# Mutation trials on an antibody Fv against a Cellulophaga DUF2019 protein

The target was a DUF2019 domain-containing protein from Cellulophaga.

Target sequence: MNFTSPQEALIVIEESHKKSKEAMKVGDFRTNNKIISQEMMPAFLYLEKNNLTKLLIPFLKNKDVDLSLIVSRKLLPYYEEIAINNLNDIIQKKIPHKWDVAETIIKEWKGSPL

Starting Fv, with heavy chain (HC) and light chain (LC) each numbered sequentially: VH: QVQLQESGPGLVKPSETLSLTCTVSGGSVSSSSRGWGWIRQPPGKGLEWIGSIEYYGYTNYNPSLKSRVTISVDTSKNQFSLKMNSMTAADTAVYYCARLVRLYNKEKPGTYTLLVAYWGQGTLVTVSS VL: QSALTQPPSVSGAPGQRVAISCTGSSAKIGGGSPVHWYQQLPRTAPKLLIYGNNKRPSGVPDRFSGSQSGTSASLVITGLQPEDEADYFCQSYQSDIEYLVFGTGTKVTVL

All structures and binding changes here were predicted by computation, not observed in experiments.

## Trial 1: HC arginine 102 to lysine, leucine 103 to asparagine and proline 109 to leucine

Were the binder to take on these mutations, the predicted result would be a loss of binding. HC Lys102 gave up arginine's packing against target Arg73 and Glu108 and its backbone hydrogen bond to Glu108, yet kept a positive charge beside Arg73. HC Asn103 only grazed target Gly111, where leucine had packed. These losses probably outweighed HC Leu109's added contact with target Pro77.

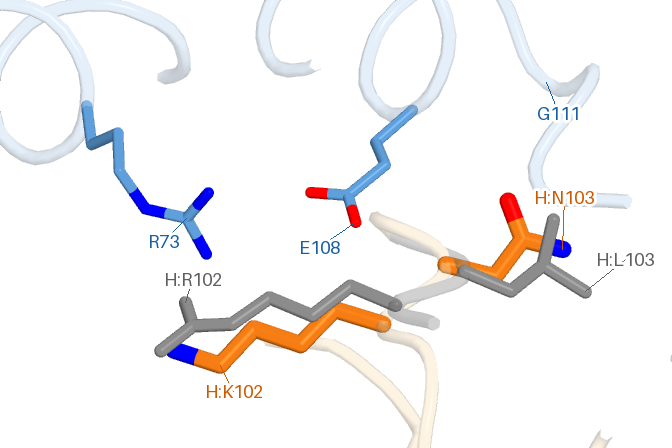
HC arginine 102 to lysine and leucine 103 to asparagine, with old side chains gray, new ones orange, and target Arg73, Glu108 and Gly111 blue. Throughout, dashed lines are the polar contacts of just the one model drawn; the text goes by what most predictions agree on, which may be fewer bonds.

## Trial 2: HC arginine 34 to histidine and glutamate 54 to leucine

Predicted binding after these mutations was about the same, so the starting design remained the parent. HC Leu54 could not keep glutamate's salt bridge to target Arg73, and HC His34, like the arginine, hardly reached the target. New packing elsewhere, including HC Tyr55 against target Arg73, may have compensated.

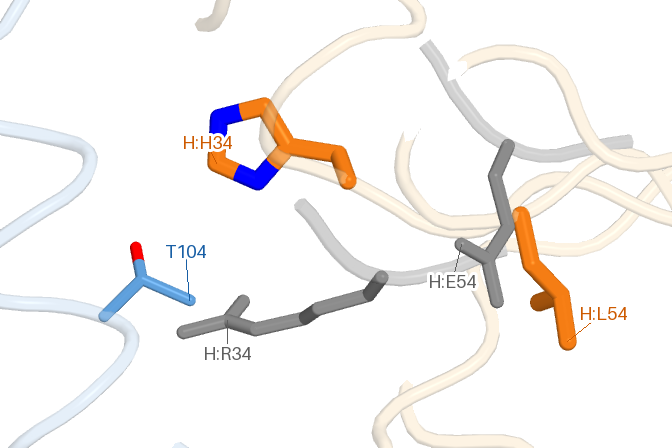
HC arginine 34 to histidine and glutamate 54 to leucine with target Thr104, the parent overlaid on the new pose.

## Trial 3: HC serine 32 to glycine and valine 116 to phenylalanine

Note: this pair was expected to strengthen the complex, and it was carried forward. Neither position made substantial target contact before or after. Elsewhere, HC Ser33 gained packing with target Val101, HC Tyr55 replaced HC Arg102 against target Arg73, and LC Tyr51 hydrogen-bonded to the backbone of target Gly111. The benefit was probably indirect, perhaps involving glycine's backbone freedom, though neither mutation was tested alone.

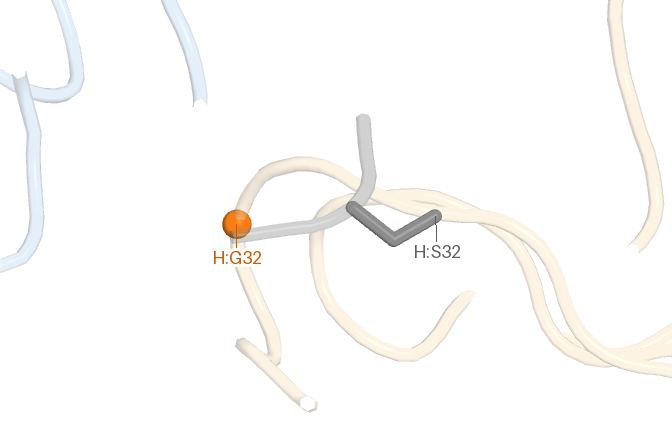
HC serine 32 to glycine, the parent overlaid on the new pose, with no target residue close enough to draw.

## Trial 4: HC tyrosine 58 to valine and glycine 110 to proline

Upon these mutations, the complex was predicted to form far less readily. HC Tyr58 had spanned target Asn33, Ile36 and Met41, whereas valine reached only Ile36, suggesting that this helical surface suited a broad ring. HC Pro110 settled against target Pro77, but LC contacts with target Gly111 and Leu114 were lost.

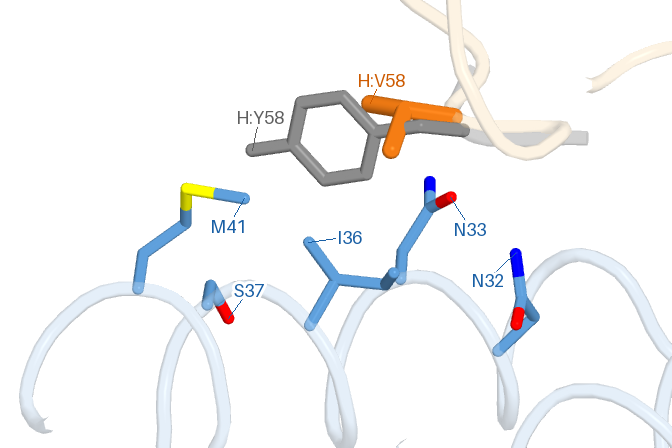
HC tyrosine 58 to valine beside target Asn33, Ile36 and Met41.

## Trial 5: HC serine 33 to phenylalanine and valine 101 to tyrosine

This pair was worth a look, because it hardly moved predicted binding; the parent stayed. HC Phe33 packed more widely but lost the backbone hydrogen bond to target Arg73. HC Tyr101 traded target Pro113 for Leu114 and a hydrogen bond to the Ser112 backbone. Gains and losses apparently cancelled.

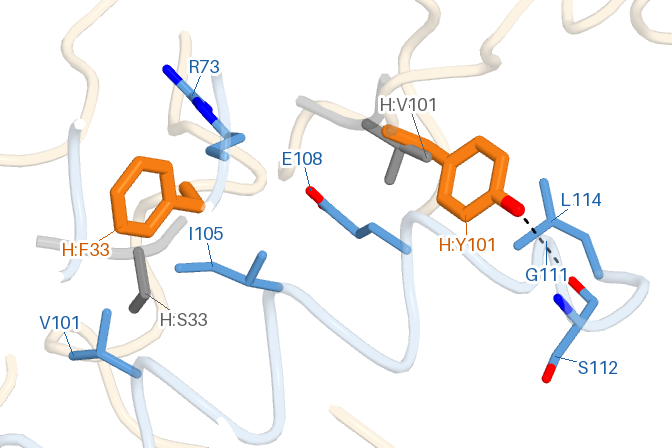
HC serine 33 to phenylalanine and valine 101 to tyrosine near target Arg73, Val101, Ser112 and Leu114, the parent overlaid on the new pose.

## Trial 6: LC proline 34 to serine and serine 95 to leucine

Modelled binding under these mutations was improved, and both joined the parent. Neither position held a lasting target contact in either design. HC Lys106 gained a hydrogen bond to the backbone of target Trp109, but the contacts did not explain how the LC changes helped.

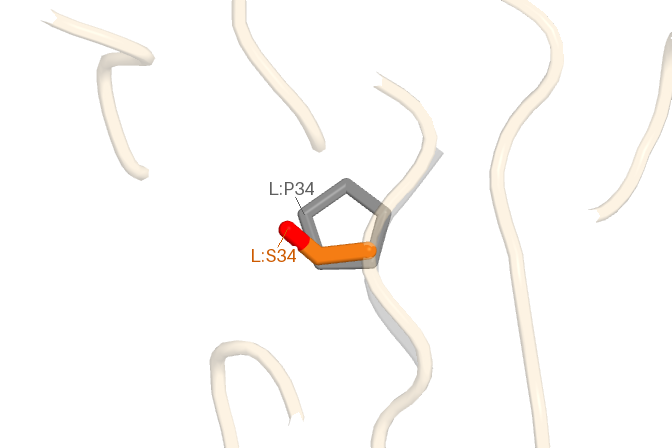
LC proline 34 to serine, with no target residue close enough to draw.

## Trial 7: HC tyrosine 58 to isoleucine, valine 101 to phenylalanine and lysine 106 to tryptophan

Were the parent to adopt these three, the computed result would be a large loss of binding. HC Ile58 fell short of target Met41. HC Trp106 still lay against target Trp109 but lost lysine's hydrogen bond, while HC Phe101 left target Pro113 for Lys107, Glu108 and Leu114. The added aromatic bulk apparently could not replace the lost interactions.

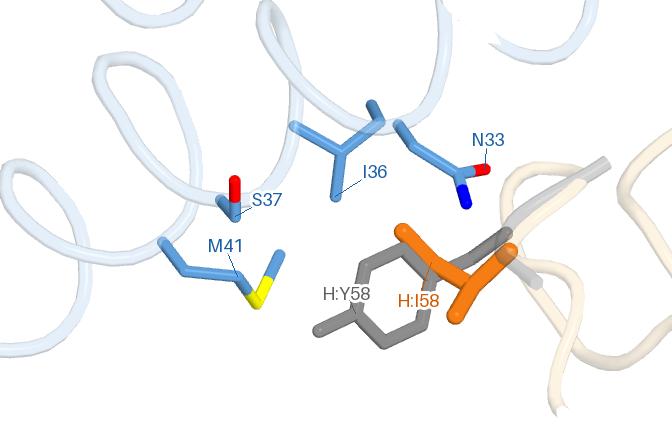
HC tyrosine 58 to isoleucine beside target Asn33, Ile36 and Met41.

## Trial 8: HC serine 33 to alanine and tyrosine 112 to proline

Binding after this pair was predicted to be weaker. HC Ala33 gained target Thr104 but lost the backbone hydrogen bond to Arg73. HC position 112 had no stable target contact, yet proline's rigid backbone may have reshaped the third HC loop: HC Lys106 lost its hydrogen bond, and HC Pro109 moved off target Tyr78.

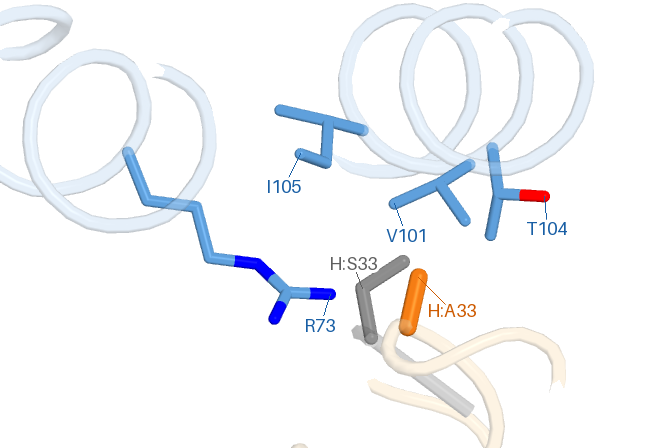
HC serine 33 to alanine near target Arg73, Val101 and Thr104.

## Trial 9: HC tyrosine 58 to leucine and glycine 110 to glutamate

Note: these mutations were expected to weaken the complex. HC Leu58 retained only target Ile36, making it the third aliphatic replacement to miss Met41. HC Glu110 met target Pro77, while HC Lys106 let go of target Trp109. Either site could have caused the decline.

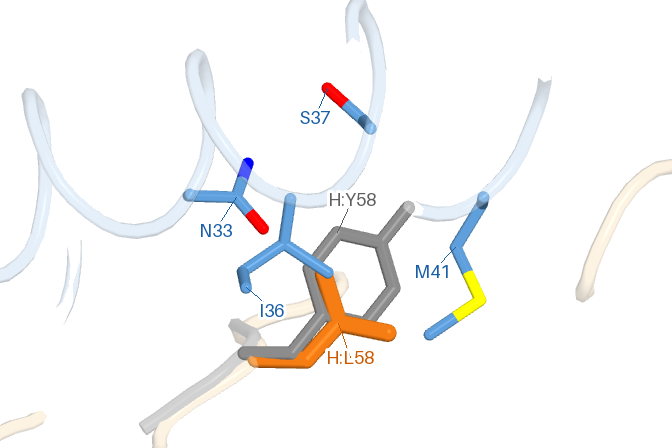
HC tyrosine 58 to leucine beside target Asn33, Ile36 and Met41.

## Trial 10: HC arginine 99 to tyrosine, tyrosine 104 to phenylalanine and lysine 106 to glycine

Upon these changes, the modelled complex formed less readily. HC Phe104 kept the ring's contacts with target Glu108 and Trp109 and added Arg73 and Leu76, while HC position 99 still only brushed target Thr104. HC Gly106 lost both the packing and the hydrogen bond at target Trp109, a plausible cause that was not isolated.

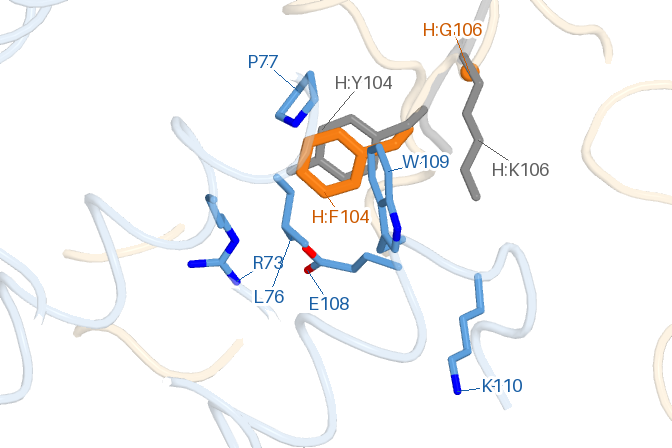
HC tyrosine 104 to phenylalanine and lysine 106 to glycine near target Arg73, Leu76, Glu108 and Trp109.

## Trial 11: HC serine 33 to asparagine and tyrosine 104 to glycine

This pair was worth a look, because it greatly impaired predicted binding. HC Asn33 preserved serine's contacts and added packing against target Arg73. HC Gly104, having no side chain, lost target Glu108 and Trp109, and HC Lys106's hydrogen bond went too. Removing the ring seemed the likelier cause.

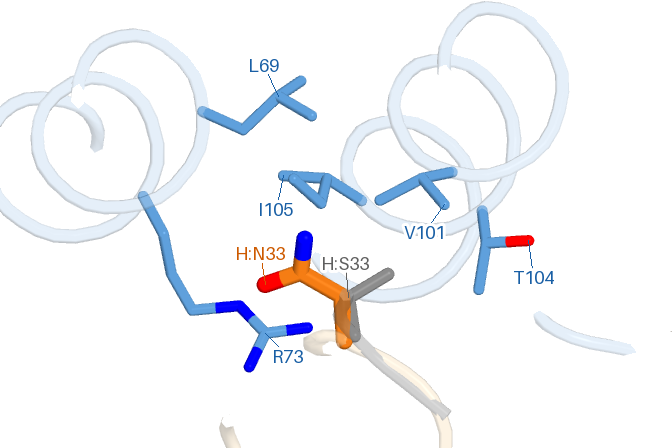
HC serine 33 to asparagine near target Arg73 and Val101.

## Trial 12: HC serine 33 to alanine, HC valine 101 to alanine and LC glutamine 94 to glutamate

Computed binding under these mutations was improved, and this design became the parent. HC Ala33 added target Thr104 and, unlike in trial 8, kept its backbone hydrogen bond to Arg73. HC Ala101 still touched target Pro113, and LC Glu94 made no lasting target contact.

The unmutated HC Arg34 now packed against target Thr104, formed a salt bridge with Glu108 and hydrogen-bonded to the Pro113 backbone, although LC Tyr51 lost its bond to target Gly111. The smaller side chains may have made room for the arginine.

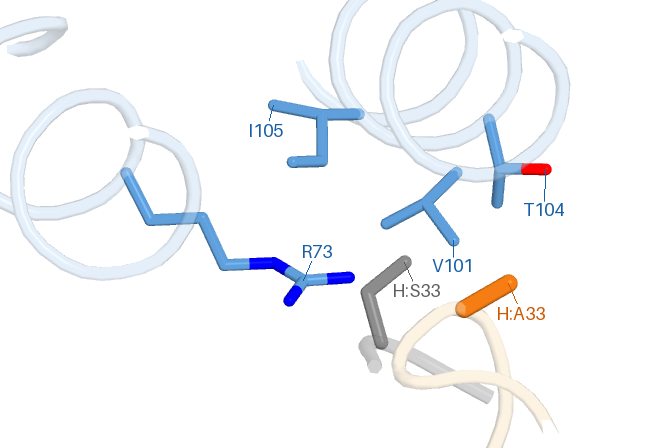
HC serine 33 to alanine among target Arg73, Val101, Thr104 and Ile105.

## Trial 13: HC glycine 57 to valine and threonine 59 to valine

Were the parent to take on both valines, the expected result would be weaker binding. HC Val59 kept the backbone hydrogen bond to target Asn33 but lacked threonine's hydroxyl for the second bond. HC Val57 gained target Met24, while HC Ile53 left target Phe29 and HC Arg34 lost its salt bridge. Trading polar bonds for packing appeared unfavorable here.

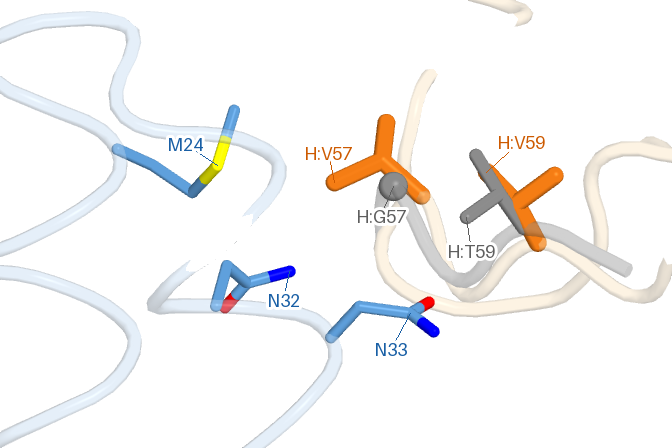
HC glycine 57 to valine and threonine 59 to valine near target Met24, Asn32 and Asn33.

## Trial 14: HC tyrosine 55 to glutamate, HC tyrosine 104 to lysine and LC glutamate 98 to isoleucine

Predicted binding after these mutations was far weaker. HC Glu55 replaced tyrosine's packing against target Arg73 with a salt bridge, but HC Lys104 lost target Glu108, and LC Ile98 lost a faint contact with target Met41. The pose shifted, and HC Arg34 and Lys106 lost their polar bonds. New charge pairs, including HC Arg99 with target Glu108, apparently could not offset the disrupted fit.

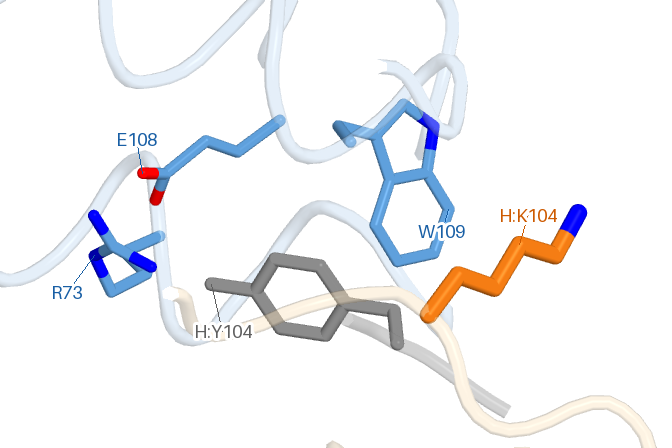
HC tyrosine 104 to lysine near target Arg73, Glu108 and Trp109.

## Trial 15: HC proline 109 to leucine and tyrosine 118 to threonine

Note: this pair was expected to weaken the complex. HC Leu109 moved to target Pro77, giving up proline's packing and backbone hydrogen bond with Tyr78. HC Thr118 lost a glancing contact with target Leu114, and HC Arg34 lost its three interactions. Proline's rigidity may have helped position the loop.

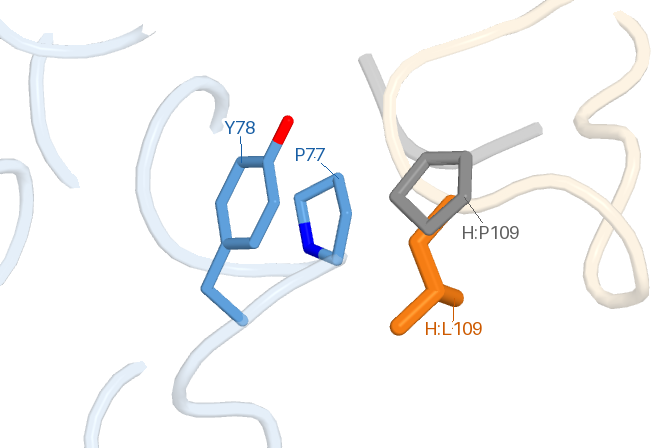
HC proline 109 to leucine beside target Pro77 and Tyr78.

## Trial 16: HC glycine 32 to lysine, arginine 102 to tyrosine and tyrosine 104 to valine

Upon these mutations, the complex was predicted to form far less readily. HC Tyr102 removed the like charge beside target Arg73 and packed against Glu108. However, HC Lys32 traded glycine's backbone hydrogen bond to target Arg73 for contact with Asp66, HC Val104 held only target Trp109, and HC Arg34 switched to target Asp100. These disruptions probably overwhelmed any electrostatic relief.

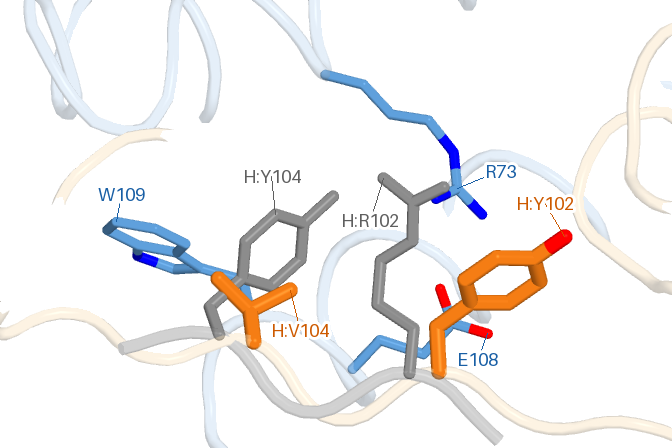
HC tyrosine 104 to valine and arginine 102 to tyrosine near target Arg73, Glu108 and Trp109.

## The final design

The best design came from trial 12 and was predicted to bind far better than the start. It carried HC Gly32, Ala33, Ala101 and Phe116, with LC Ser34, Glu94 and Leu95.

Final sequence: VH: QVQLQESGPGLVKPSETLSLTCTVSGGSVSSGARGWGWIRQPPGKGLEWIGSIEYYGYTNYNPSLKSRVTISVDTSKNQFSLKMNSMTAADTAVYYCARLARLYNKEKPGTYTLLFAYWGQGTLVTVSS VL: QSALTQPPSVSGAPGQRVAISCTGSSAKIGGGSSVHWYQQLPRTAPKLLIYGNNKRPSGVPDRFSGSQSGTSASLVITGLQPEDEADYFCQSYELDIEYLVFGTGTKVTVL

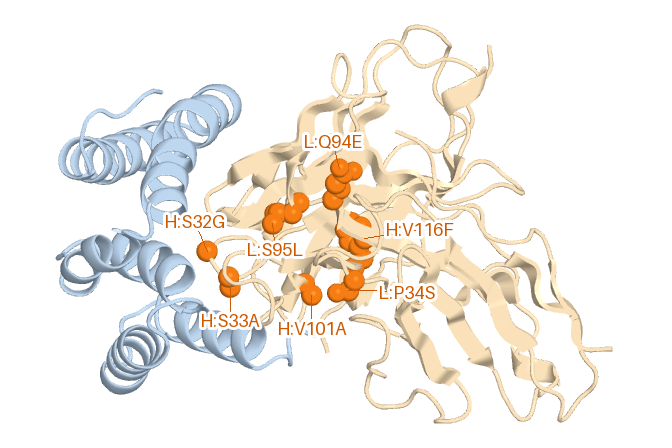
The final complex, with the target pale blue, the binder pale orange and side chains that differ from the start as orange spheres.

## What this target wanted from a binder

The predictions favored two aromatic anchors: HC Tyr58 across target Asn33, Ile36 and Met41, and HC Tyr104 against target Glu108 and Trp109. Around them, they favored side chains with well-placed polar groups: HC Thr59 for target Asn33, HC Lys106 for the target Trp109 backbone, and HC Arg34 for target Glu108.

The preferred design had small residues at HC 32, 33 and 101, the first two bonding to target Arg73 through their backbones. HC Pro109 met target Tyr78, while LC Leu48, Tyr51 and Pro57 offered a hydrophobic surface to target Leu114.

The predictions disfavored variants with a non-aromatic residue at either anchor, or without HC Thr59, Lys106 or Pro109, and extra bulk or a new salt bridge did not rescue them. Because mutations always came in groups, these single-position preferences remained inferences.